Substitutions in an antibody Fv against a DUF2116 family Zn-ribbon protein

The target was a DUF2116 family Zn-ribbon domain-containing protein from Bacteroidota.

Target sequence: MVNIKKMDRKRCIECTEPIYGRSDKKFCNDSCRNAYNNKLNSTNYNILRDINNHLRRNRRILQELLGEEKMTKVKRHKLMKFGYSFQYHTHNLTTAKGHDYTFCYEYGFLEIEEDLFLIVKSKDKKEQPKEKNIAIEKNGEQEPH

Starting Fv, numbered sequentially along each chain: VH: QVQLQESGPGLVKPSETLSLTCTVSGFSVSRTALHWVRQAPGKGLEWLGVIDTSGDTYYNTPFTSRLTISVDTSKNQFSLKLSSVTAADTAVYYCARLDTVKGAHWGQGTLVTVSS VL: EIVLTQSPDFQSVTPKEKVTITCRASQSVEWLLHWYQQKPDQSPKLLIKHANVLASGIPSRFSGSGSGTDFTLTINSLEAEDAATYYCQQDIDDVLTFGQGTKLEIK

All structures were modelled, and every effect on binding was predicted rather than measured.

In trial 1, the binder bearing light Asn52Asp was predicted to form a tighter complex than the starting design, and it became the incumbent. The CDR-L2 asparagine had hydrogen-bonded to target Lys73. Aspartate, similar in size but charged, made this a salt bridge, which probably explained the gain. Light Glu30 also acquired a salt bridge to target Lys70.

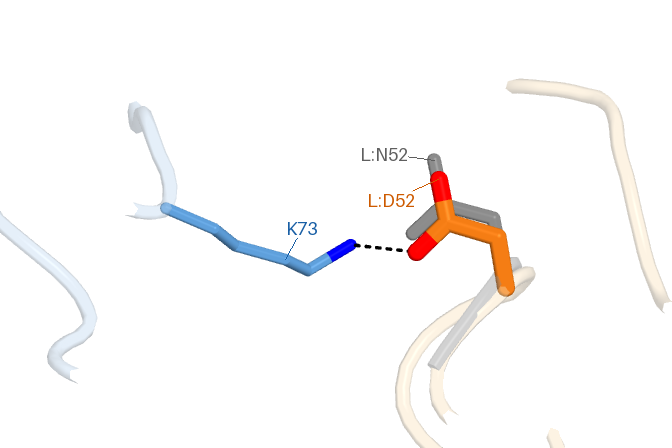
Light Asn52Asp beside target Lys73, with the old side chain gray, the new one orange and the target residue blue. These views use one predicted model apiece and draw its polar contacts as dashes; the text counts only contacts that most of the models share.

In trial 2, heavy Ser54Asn with light Trp31Leu was predicted to be a large improvement, and both were carried forward. In CDR-H2, where serine had lacked a stable contact, asparagine hydrogen-bonded to the backbone of target Glu131 and Asn133 and lay against Lys132 and Asn133. In CDR-L1, tryptophan had covered target Lys70, Met71 and Leu118, whereas the smaller leucine settled against Met71, Thr72 and Lys73. The pose shifted: heavy Tyr58 gained a hydrogen bond to target Lys130, and light Asp91 lost its salt bridge to target Lys97. Either the new hydrogen bonds or a closer fit of leucine could have been responsible.

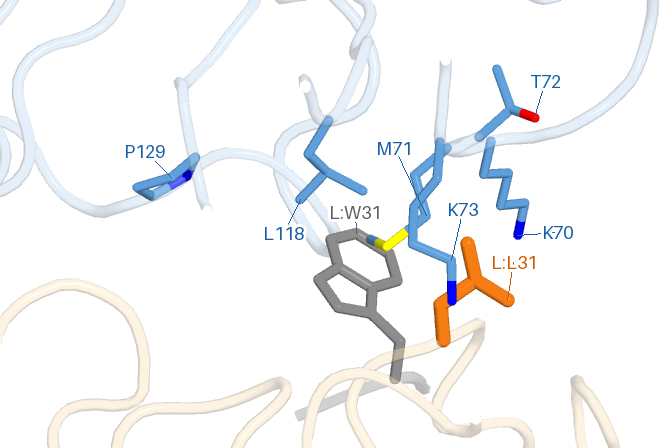
Light Trp31Leu with target Lys70, Met71, Thr72, Lys73, Leu118 and Pro129.

With heavy Thr53Arg and Asn54Asp in trial 3, predicted binding appeared diminished, and the incumbent stayed. Arginine kept threonine's backbone-to-backbone hydrogen bond with target Ala96 and reached Thr94 and Gly98, but lost the additional bond to the Ala96 backbone. Aspartate gave up asparagine's bonds to target Glu131 and Asn133, perhaps because its side chain could not donate to backbone carbonyls.

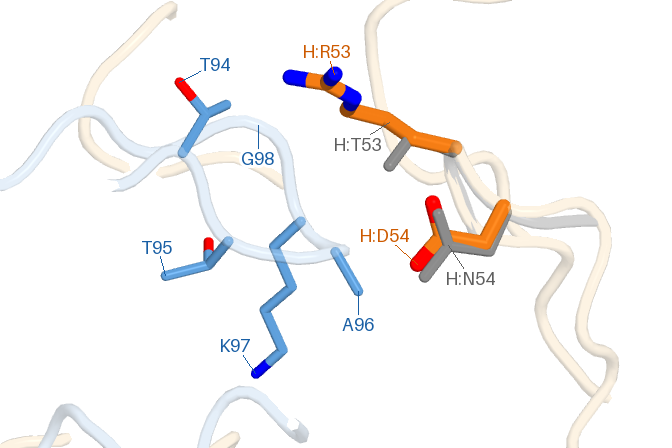
Heavy Thr53Arg and Asn54Asp near target Thr94 to Gly98, with the old binder laid onto the new pose.

In trial 4, the complex bearing heavy Asp99Thr and light Asp52Lys was predicted to be far looser than the incumbent's. No reliable pose emerged, leaving only the earlier contacts as a guide. Heavy Asp99 in CDR-H3 had hydrogen-bonded to and rested against target His99, an interaction threonine may not have reproduced. Light Lys52 would have set a positive charge opposite target Lys73.

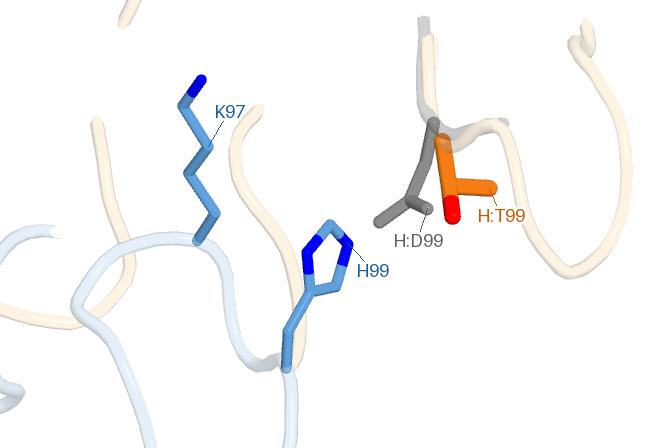
Heavy Asp99Thr laid onto the earlier pose, with target Lys97 and His99.

In trial 5, heavy Asp99Gly with light Lys49Tyr was a large predicted setback, and again the binder could not be placed with confidence. Glycine removed the side chain that engaged target His99. The framework lysine had hydrogen-bonded to the backbone of target Ile112 and paired with Glu113, a salt bridge that neutral tyrosine could not form.

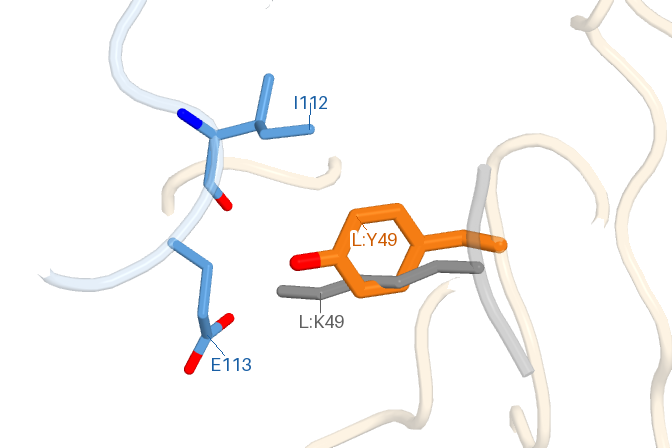
Light Lys49Tyr laid onto the earlier pose, with target Ile112 and Glu113.

In the presence of heavy Asn54Asp and Val101Thr in trial 6, modelled binding appeared greatly diminished, with no dependable pose. The CDR-H3 valine had sat against target His99, Leu110 and Ile112, and threonine would have brought a hydroxyl to this largely nonpolar patch. Aspartate also removed the amide that had bonded to the target backbone.

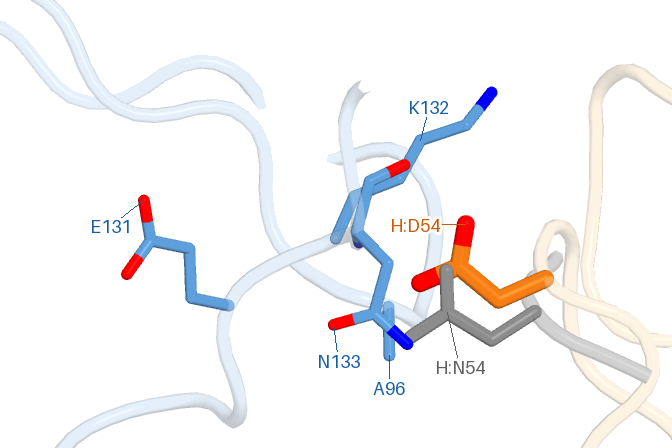
Heavy Asn54Asp laid onto the earlier pose, with target Ala96, Glu131, Lys132 and Asn133.

In trial 7, light Glu30Asp and Asp93Asn gave a complex predicted to be much looser. The shorter CDR-L1 acid kept its contact with target Met71 but lost Lys70. In CDR-L3, aspartate had only grazed target Lys97, and asparagine found no lasting partner. The pose shifted and heavy Asn54 lost contacts with target Glu131 and Lys132, suggesting that the cost extended beyond the substituted sites.

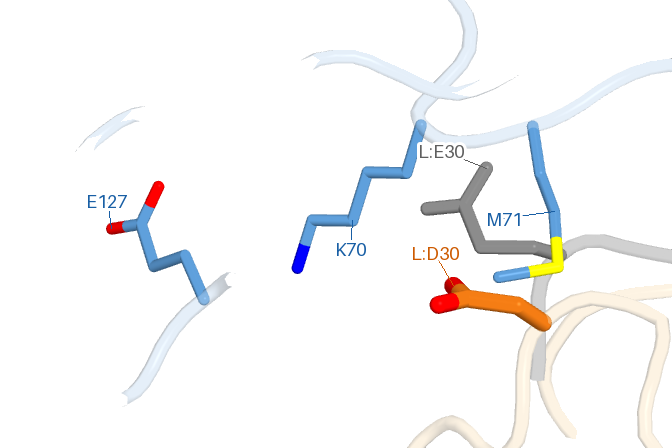
Light Glu30Asp with target Lys70, Met71 and Glu127.

In trial 8, heavy Arg31Ser with light Leu96Tyr was a predicted improvement, and both entered the incumbent. In CDR-H1, arginine and serine alike only brushed target Lys97 and Gly98. In CDR-L3, leucine had made no steady contact, whereas tyrosine packed against target Lys97. An aromatic ring suits lysine's long aliphatic stem, although removing a positive charge near that lysine may also have helped.

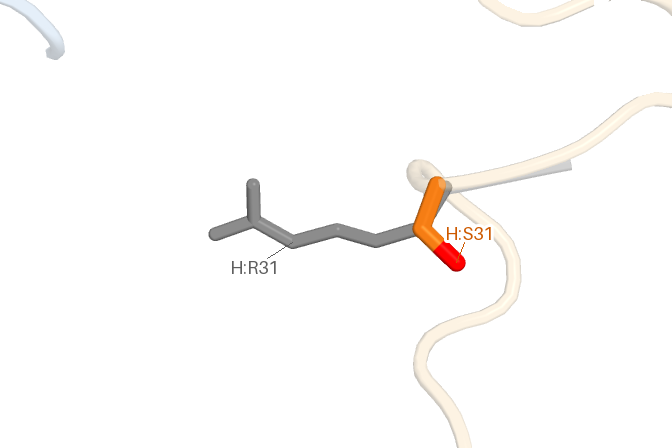
Heavy Arg31Ser, with no target residue close enough to be drawn.

With heavy Lys102Leu and light Glu30Trp in trial 9, predicted binding appeared sharply reduced, and neither was kept. Leucine lost the CDR-H3 lysine's hydrogen bond to the backbone of target Gly98. The binder adopted a different pose, in which tryptophan lay against target Arg60, Ile61, Glu64 and Phe82 instead of glutamate's partners, Lys70 and Met71. The lost bond, the bulky ring or both may have displaced it.

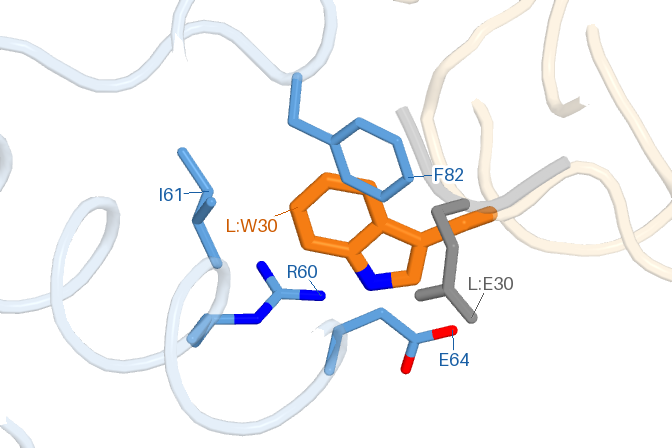
Light Glu30Trp with target Arg60, Ile61, Glu64 and Phe82, the old binder laid onto the new pose.

In trial 10, the complex bearing light Glu30Asp and Asp94Leu was predicted to be looser. Light Asp30 still met target Lys70 and Met71, and the CDR-L3 substitution exchanged a marginal contact with target Lys130 for packing against Lys97. These contacts did not explain the decline, though losing an acid near target lysines may have mattered.

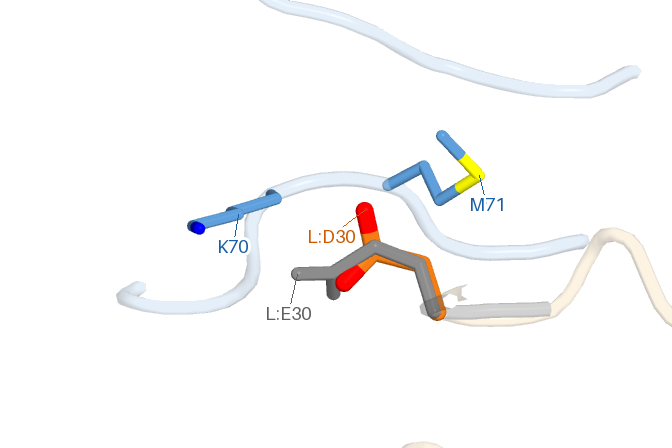
Light Glu30Asp with target Lys70 and Met71, the old binder laid onto the new pose.

In trial 11, heavy Thr32Ser was predicted to make little difference and was not retained. Both residues made only glancing contact with target Lys97, so the methyl group at this CDR-H1 position seemed dispensable.

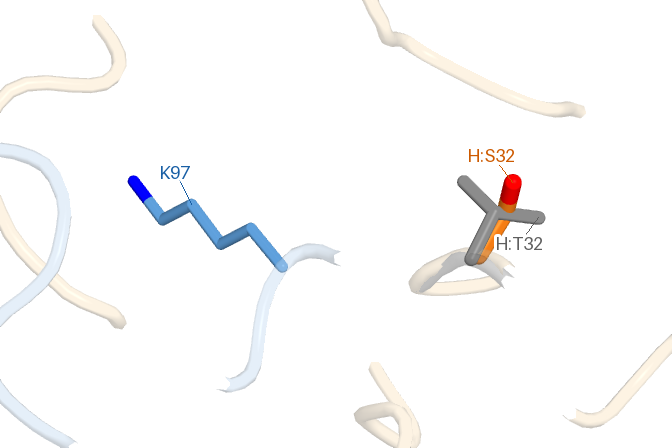
Heavy Thr32Ser with target Lys97.

When heavy Asn54Asp and Val101Thr were applied to the updated incumbent in trial 12, modelled binding again appeared greatly diminished. By then the asparagine only skimmed target Ala96 and Asn133, leaving little contact to lose. Threonine stayed against target Leu110 and Ile112, but both it and heavy Asp99 ceased to pack against target His99. This suggested a disturbed CDR-H3 site, although the two substitutions were not separated.

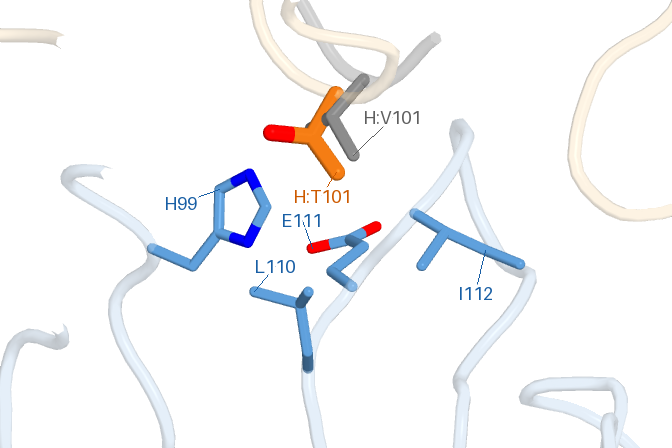
Heavy Val101Thr with target His99, Leu110, Glu111 and Ile112.

In trial 13, heavy Tyr58Glu and Val101Leu gave a complex predicted to be far looser. Glutamate lost tyrosine's hydrogen bond to target Lys130 and, despite its complementary charge, formed no steady replacement. Leucine retained valine's partners, target His99, Leu110 and Ile112, so any penalty for its larger size was not evident from the contacts.

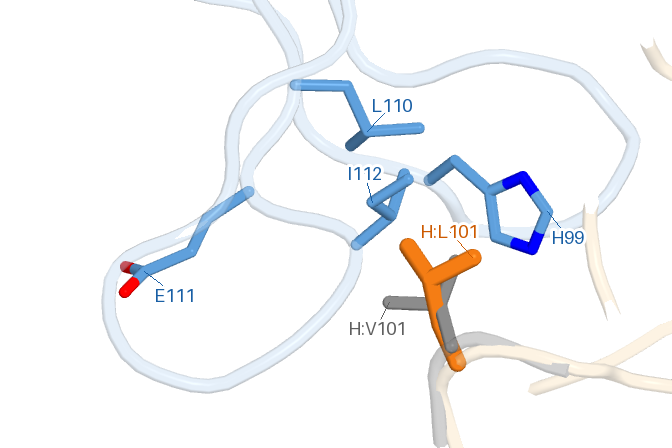
Heavy Val101Leu with target His99, Leu110, Glu111 and Ile112.

In trial 14, heavy Asp99Arg alone was a large predicted setback and yielded no trustworthy pose. A long, positive side chain had replaced the short acid bonded to target His99. The paired trials with threonine and glycine were likewise consistent with a need for the carboxylate there.

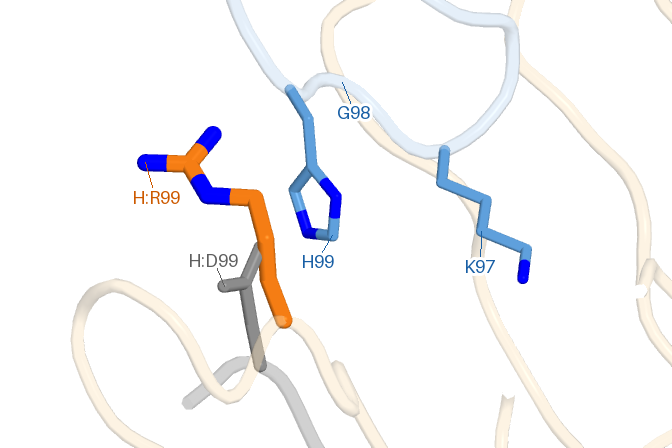
Heavy Asp99Arg with target Lys97, Gly98 and His99.

The best design overall came from trial 8 and carried heavy Arg31Ser and Ser54Asn with light Trp31Leu, Asn52Asp and Leu96Tyr. It was predicted to bind far better than the start, through a confidently modelled interface.

Final Fv: VH: QVQLQESGPGLVKPSETLSLTCTVSGFSVSSTALHWVRQAPGKGLEWLGVIDTNGDTYYNTPFTSRLTISVDTSKNQFSLKLSSVTAADTAVYYCARLDTVKGAHWGQGTLVTVSS VL: EIVLTQSPDFQSVTPKEKVTITCRASQSVELLLHWYQQKPDQSPKLLIKHADVLASGIPSRFSGSGSGTDFTLTINSLEAEDAATYYCQQDIDDVYTFGQGTKLEIK

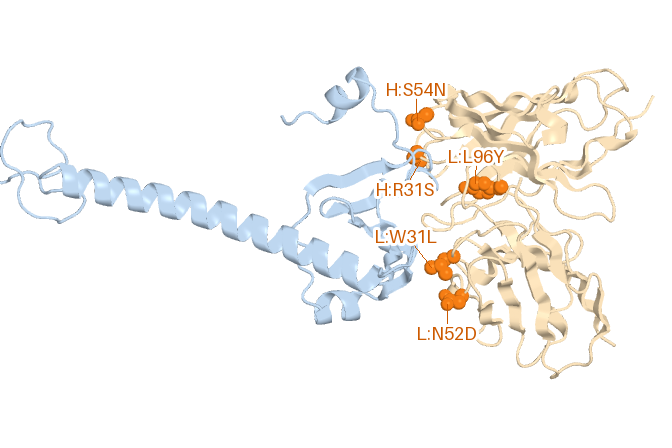
The final complex, with the target pale blue, the binder pale orange and the side chains that differ from the start as orange spheres.

On the heavy chain, the predictions favored a CDR-H3 with aspartate at 99 against target His99, a compact nonpolar valine at 101 against target His99, Leu110 and Ile112, and lysine at 102 bonded to the backbone of target Gly98. Hydrogen bonds from heavy Thr53 to target Ala96 and from heavy Tyr58 to target Lys130 supported this core, and asparagine was preferred at heavy 54 despite its marginal final contacts. On the light chain, they favored complementary charges, with aspartate at 52 facing target Lys73 and lysine at 49 facing target Glu113. They also favored glutamate at light 30 and leucine at light 31 along target Lys70 to Lys73, and tyrosine at light 96 against target Lys97. They disfavored variants that replaced heavy Asp99, made heavy 101 polar or larger, put aspartate at heavy 54, shortened or enlarged light Glu30, or broke the charge pairs. Of these preferences, only the aspartates at light 52 and heavy 99 rested on single substitutions; the rest were inferred from paired changes.